# Mutating a minibinder against a Telluria DUF4142 protein

The target is a DUF4142 domain-containing protein from the Telluria group.

Target sequence: MKMKFCGAVLALVTATASYAQSVNKGDQQILKELAQANMAEVAAGEIALQKSESADVKKFAQQMVDDHTKGLQAVQNVARAKNVTLPMEPDARHKQMAEHLNTLSGAAFDKAYLADAGVKDHKAAHAKVAEAQKKATDPDVKALAAELQPTIDKHLQTVQGLASGKQ

Starting binder: MTLKEKDQLAQRIVSRRIRILKKEYKRAAEAGDKKEAKRVNKEIIRLIFFYQYLQMVYYNLSAAEKKRAA

Modelled complex:
């Protein structure tokens, strides 16, 4: 009679997921929101360049287009490395803001642009990058938030001066 | 055409159209034709959002290609 089968110890080589580059849902949401915020500021800046007749507002709007285009590219670079799909367009609130701005002209346009896309949105962006620096778990997402902060803070300081009429 | 070449072509077409419309807006505004200026401005704004949409389409398609290759 042949001997018993030796127990083959199956070496469980656990196939670790080859997709380890994904970040958690909180960090994904940070990237998506930062992308949409930059997209919204680029669009609002382009509208202001078209509609404003104020040299100071146009100068600020050009700075918004340039700096937030770079900000969007920085977000895209991190999101691509982390395999995060970004939204295709700004959120509904910012699309409604653009529609509202389009109904205005002259000083009414300038005031609404500086108050909403300027002051309100940059206060929200400041809070968002501060929270991301505290709460993001992925070091590249945290570093992205820290990278964007100085530009957001400078924009807020500039636009608060413009909105108050001190420029 | 590659995905990149399609994106570059789309960006050139939309950017050129926006530049043409900006000139048309300026002419209408200088002529005091408020109705035409408003119509052209509305078209410019629609194209600004469409251009941004195209940029994000390219980004998402290129990210999906990189994800499949990994």
């Amino acid at each position: 009679m042949k001997m018993k089968f030796c127990g083959a110890v199956l070496a469980l080589v656990t196939a670790t997921a080859s997709y380890a580059q994904s970040v958690n849902k909180g960090d994904q949401q940070i990237l998506k929101e930062l992308a949409q915020a930059n997209m919204a500021e680029v669009a609002a800046g382009e509208i202001a360049l078209q509609k404003s007749e104020s040299a100071d507002v146009k100068k600020f709007a050009q700075q918004m287009v340039d700096d937030h285009t770079k900000g969007l590219q920085a977000v895209q670079n991190v999101a691509r490395a982390k395999n995060v799909t970004l939204p295709m367009e700004p959120d509904a609130r910012h699309k409604q803001m653009a529609e509202h701005l389009n109904t205005l002209s002259g000083a009414a346009f300038d005031k609404a642009y500086l108050a909403d896309a300027g002051v309100k949105d940059h206060k929200a962006a400041h809070a968002k990058v501060a929270e991301a620096q505290k709460k993001a778990t992925d070091p590249d997402v945290k570093a992205l938030a820290a990278e964007l902060q100085p530009t957001i803070d400078k924009h807020l300081q500039t636009v608060q001066g413009l909105a108050s009429g001190k420029q | 055409m590659t995905l990149k070449e399609k994106d570059q072509l789309a960006q050139r077409i939309v950017s050129r159209r926006i530049r043409i419309l900006k000139k048309e807006y300026k002419r209408a505004a200088e002529a005091g034709d408020k109705k035409e200026a408003k119509r052209v401005n509305k078209e410019i704004i629609r194209l600004i959002f469409f251009y941004q949409y195209l940029q994000m389409v390219y980004y998402n398609l290129s990210a999906a290609e990189k994800k499949r290759a990994a």

All structures and binding outcomes here are computed, and none has been measured.

## Q52Y

Binder Q52, on helix 2, hydrogen-bonds to the target's M39 backbone and rests against M39 and P90. The Q52Y variant is predicted to bind less tightly than the starting design. It has no reliable pose, though the rigid ring may simply be too bulky here.

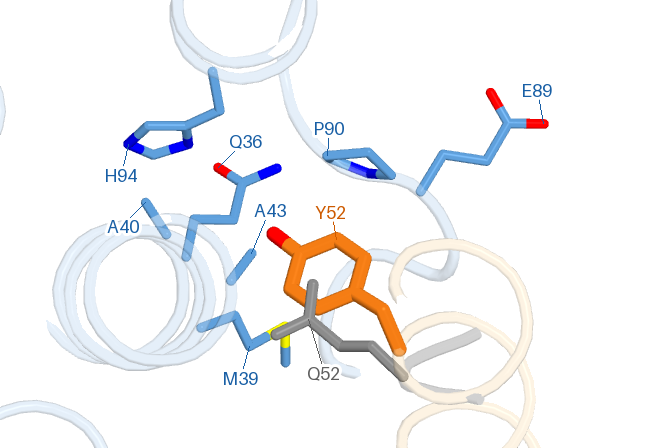
Q52Y near target M39, A43 and P90, with the old side chain gray, the new one orange and target residues blue. Each close-up shows one of several predicted models, with close polar atoms joined by dashes; the text counts only contacts that most of the models share.

## N41Y

Binder N41, on helix 2, touches target K51 and hydrogen-bonds to target N102. In the prediction, N41Y behaves as a severely compromised binder beside the starting design. Its placement is uncertain, but tyrosine probably cannot reproduce the short amide's contact.

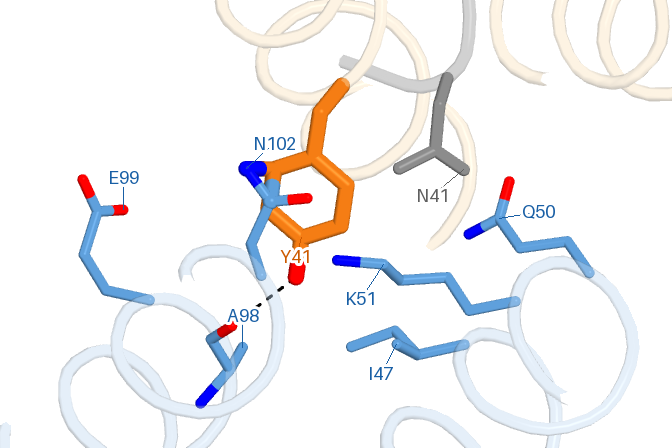
N41Y beside target K51, E99 and N102.

## I45R+K66E

On helix 2, binder I45 lies against target I47 and N102, while binder K66 grazes target R80. Of the starting design and this variant, the better predicted binder is the starting design, by far. No dependable complex emerges. I suspect the long, charged arginine, but neither mutation is tested alone.

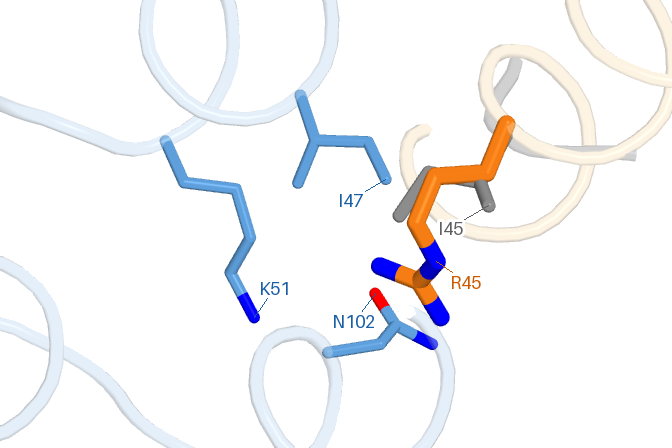
I45R, overlaid on the earlier pose, with target I47, K51 and N102.

## Q52R

Arginine replaces the binder glutamine that contacts target M39 and P90. Following Q52R, the modelled complex is about as stable as the starting one, which stays the best design so far. R52 touches target V42 and forms a salt bridge with target E46. The binder shifts and trades other contacts, so gains and losses may cancel.

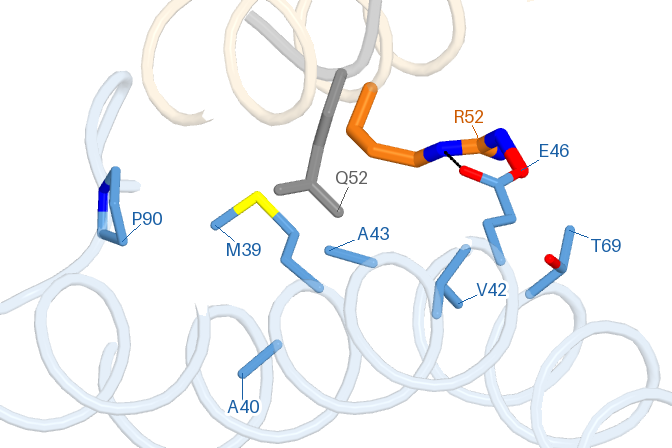
Q52R with target M39, V42, E46 and P90.

## M56P

Binder M56, on helix 2, nestles among target M39, L86 and M88. The M56P variant is expected to bind less tightly than the starting design. Its contacts are unresolved, but proline likely removes hydrophobic packing and strains the helix.

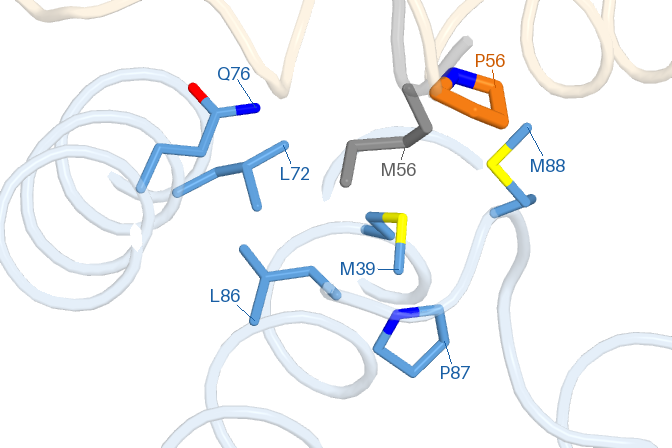
M56P, overlaid on the earlier pose, with target M39, L86 and M88.

## F49S

The ring of binder F49, on helix 2, covers target A43 and A98. F49S is modelled as a much poorer binder than the starting design. No trustworthy pose results, and serine is presumably too small and polar to cover these alanines.

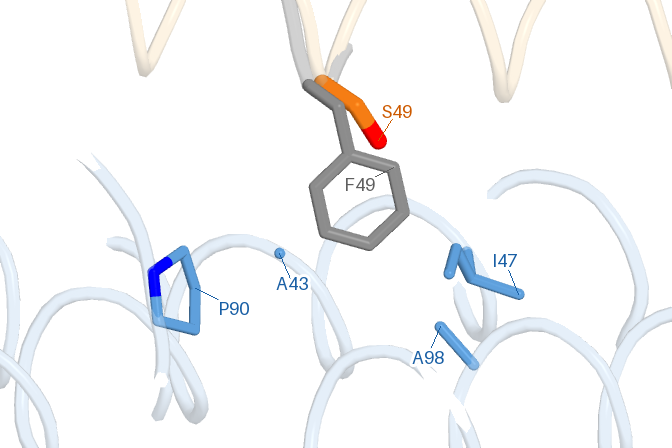
F49S, overlaid on the earlier pose, with target A43 and A98.

## Q52I

Isoleucine replaces binder Q52, removing the amide that bonds to the target's M39 backbone. Between this variant and the starting design, the predictions favor the variant by a wide margin, and Q52I is carried forward.

I52 fits against target M39, V42 and A43, a nonpolar patch that plausibly prefers a compact hydrophobic side chain. The pose also shifts. Binder N41 bonds to the backbone of target E99, binder K42 forms a salt bridge with that glutamate, and binder I45 reaches target A98. Binder I44, I45 and I48 lose contact with target Q50, I47 and E46, respectively.

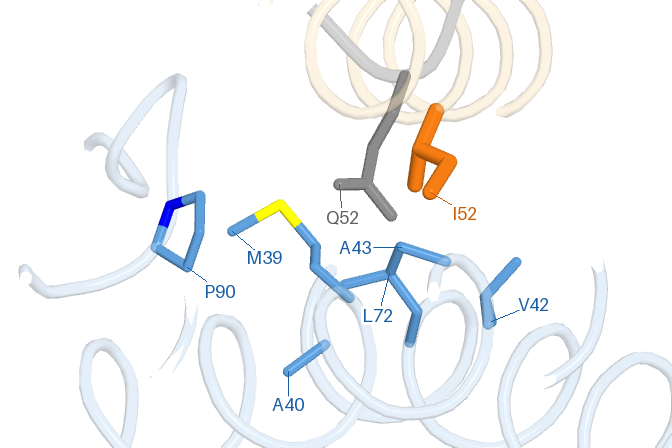
Q52I with target M39, V42 and A43.

## N41K

Binder N41 now hydrogen-bonds to the target's N102 and E99 backbone. With N41K, the computed complex is far less stable than that of the best design so far. The lysine cannot be placed reliably. As with tyrosine, a longer side chain probably disrupts close polar contacts.

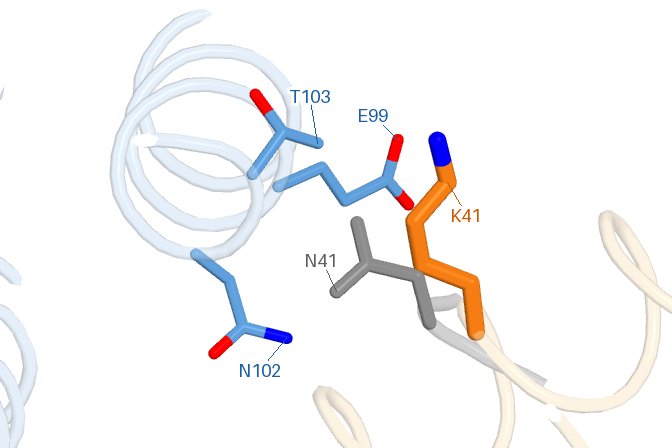
N41K with target E99, N102 and T103.

## I48F+M56S

On helix 2, binder I48 meets target A43 and I47, and binder M56 now meets target L72, Q76 and L86. The double variant is predicted to bind far less tightly than the best design so far. Its pose is uncertain, and crowding by phenylalanine, lost methionine packing or both could be responsible.

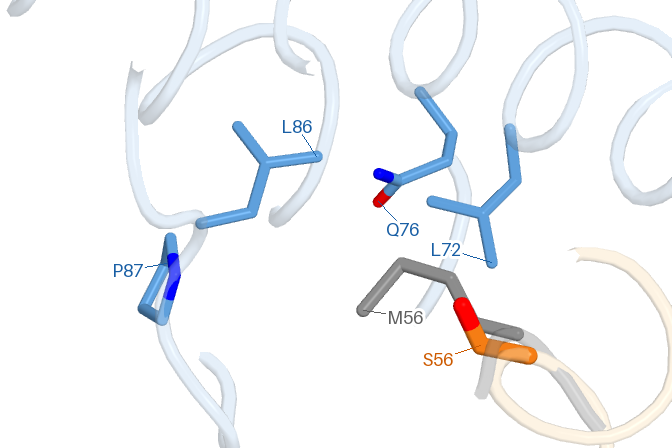
M56S, overlaid on the earlier pose, with target L72, Q76 and L86.

## N41R+I52L

This design changes binder N41, bonded to target E99 and N102, and binder I52, seated on target M39, V42 and A43. It behaves in the prediction as a badly weakened binder relative to the best design so far. No clear binding mode appears. The other mutations at 41 make arginine the likelier cause, and leucine's own effect is unknown.

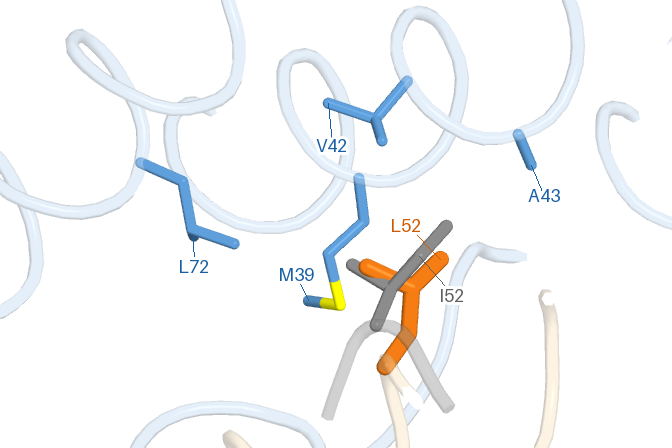
I52L with target M39, V42 and A43.

## K22Q+N60E

Binder K22, on helix 1, hydrogen-bonds to target Q50, and binder N60, on helix 2, to target Q76 and R80. Of this variant and the best design so far, the better predicted binder is the variant, so both mutations join Q52I.

E60 keeps the bond to target Q76 and forms a salt bridge with target R80. Q22 bonds to target N102, and binder Y25 gains contact with target T103. The charge pair is an appealing explanation, but the two mutations cannot be credited separately.

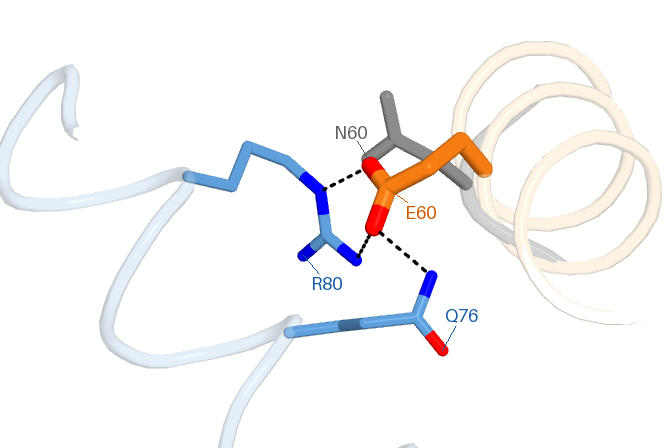
N60E with target Q76 and R80.

## I48P

Binder I48 sits in mid-helix against target A43 and I47. Following I48P, the modelled complex is much less stable than that of the best design so far. Proline touches target A43 and E46. Despite some new contacts elsewhere, binder F49 loses target A40 and A98, and binder Y25 loses target T103, suggesting that a distorted helix unsettles the wider interface.

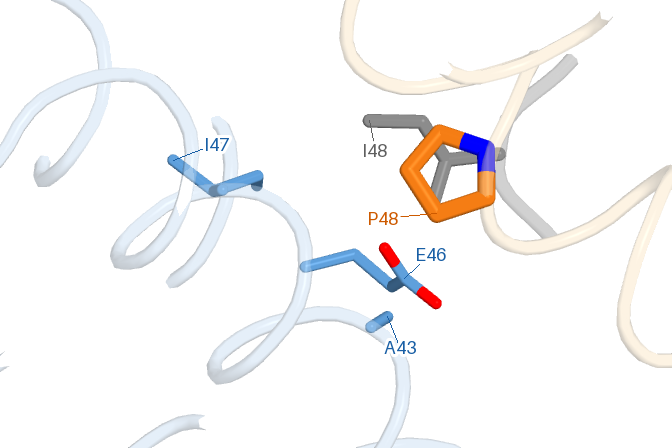
I48P with target A43, E46 and I47.

## I45T

Binder I45 leans on target A98, E99 and N102. The I45T variant is expected to bind about as tightly as the best design so far and is not kept. T45 still touches target E99 and hydrogen-bonds to target N102, which loses its bond to binder Q22. The new polar contact may offset reduced packing.

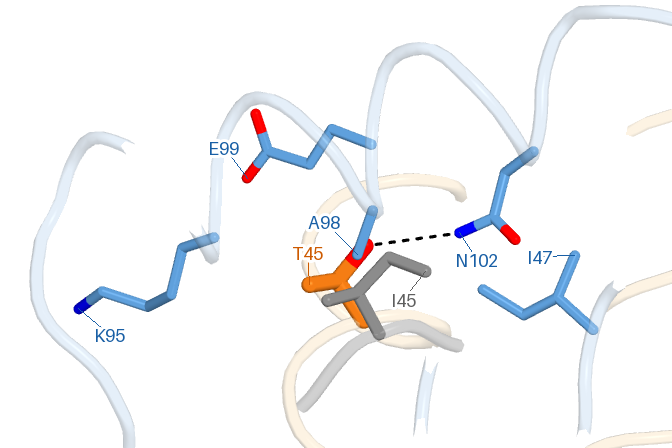
I45T with target A98, E99 and N102.

## Y51K

Binder Y51, on helix 2, only brushes target E46. Y51K is modelled as an improvement on the best design so far and is carried forward. K51 forms a salt bridge with target E46, apparently turning a marginal contact into a useful charge pair.

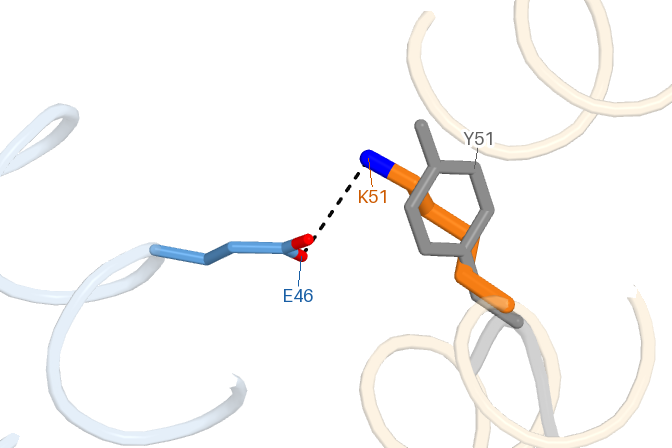
Y51K with target E46.

## Y59N+E60D

Late in helix 2, binder Y59 lies along target Q73, Q76 and N77, bonding to the last, while binder E60 engages target Q76 and R80. Neither this variant nor the best design so far is clearly the better predicted binder, so the mutations are left out. N59 touches target Q73 and bonds to target Q76, and D60 retains the salt bridge to target R80. The shorter residues seem to preserve enough of the polar network.

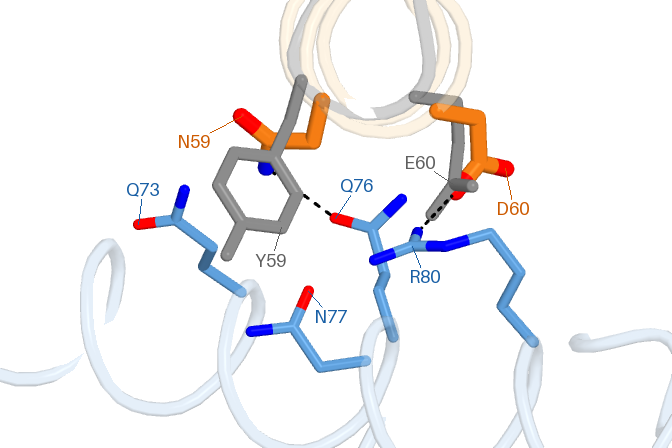
Y59N+E60D with target Q73, Q76, N77 and R80.

## Y25T

Binder Y25, on helix 1, rests against target T103. After Y25T, the computed complex is about as stable as that of the best design so far, and tyrosine stays. T25 makes no persistent contact with the target, which suggests the ring contributes little.

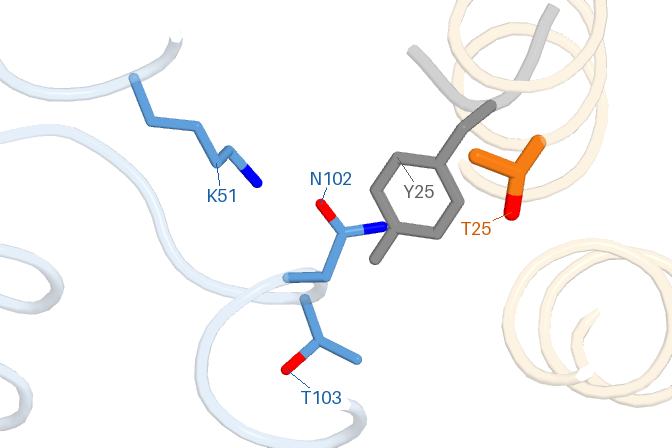
Y25T with target K51, N102 and T103.

## What this target wants from a binder

The best design overall carries K22Q+Y51K+Q52I+N60E and is predicted to bind far better than the start.

Final sequence: MTLKEKDQLAQRIVSRRIRILQKEYKRAAEAGDKKEAKRVNKEIIRLIFFKIYLQMVYYELSAAEKKRAA

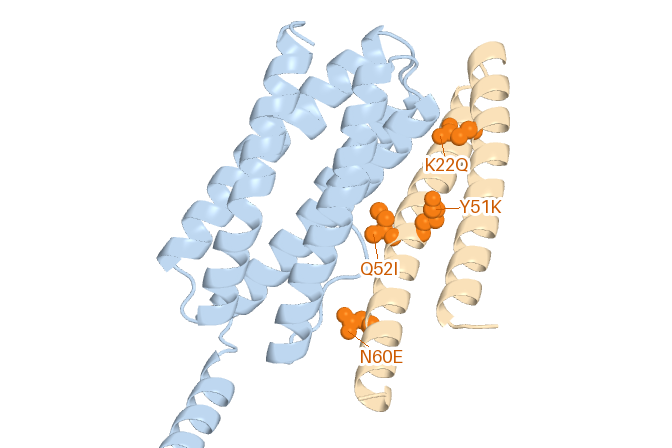
The whole final complex, with the target pale blue, the binder pale orange and side chains that differ from the start as orange spheres.

The predictions favor an unbroken helix 2 with a hydrophobic face. Binder I48, F49 and I52 cover the target surface around M39, V42, A43, I47 and A98, and binder M56 extends that face to target L72 and L86. At position 52, compact isoleucine does better than glutamine, arginine or tyrosine.

Around this core, they favor matched polar groups: a short asparagine at binder position 41 for the target's N102 and E99 backbone, and lysine at 51 opposite target E46. An acid at 60 opposite target R80 also looks suitable, although its gain appears only together with K22Q. Threonine is tolerated at binder positions 25 and 45, as is Y59N+E60D.

The predictions disfavor long or bulky residues at binder position 41, serine in place of the ring at 49, and proline at 48 or 56. Arginine at 45, phenylalanine at 48 and serine at 56 are also suspect, though each is seen only alongside another mutation.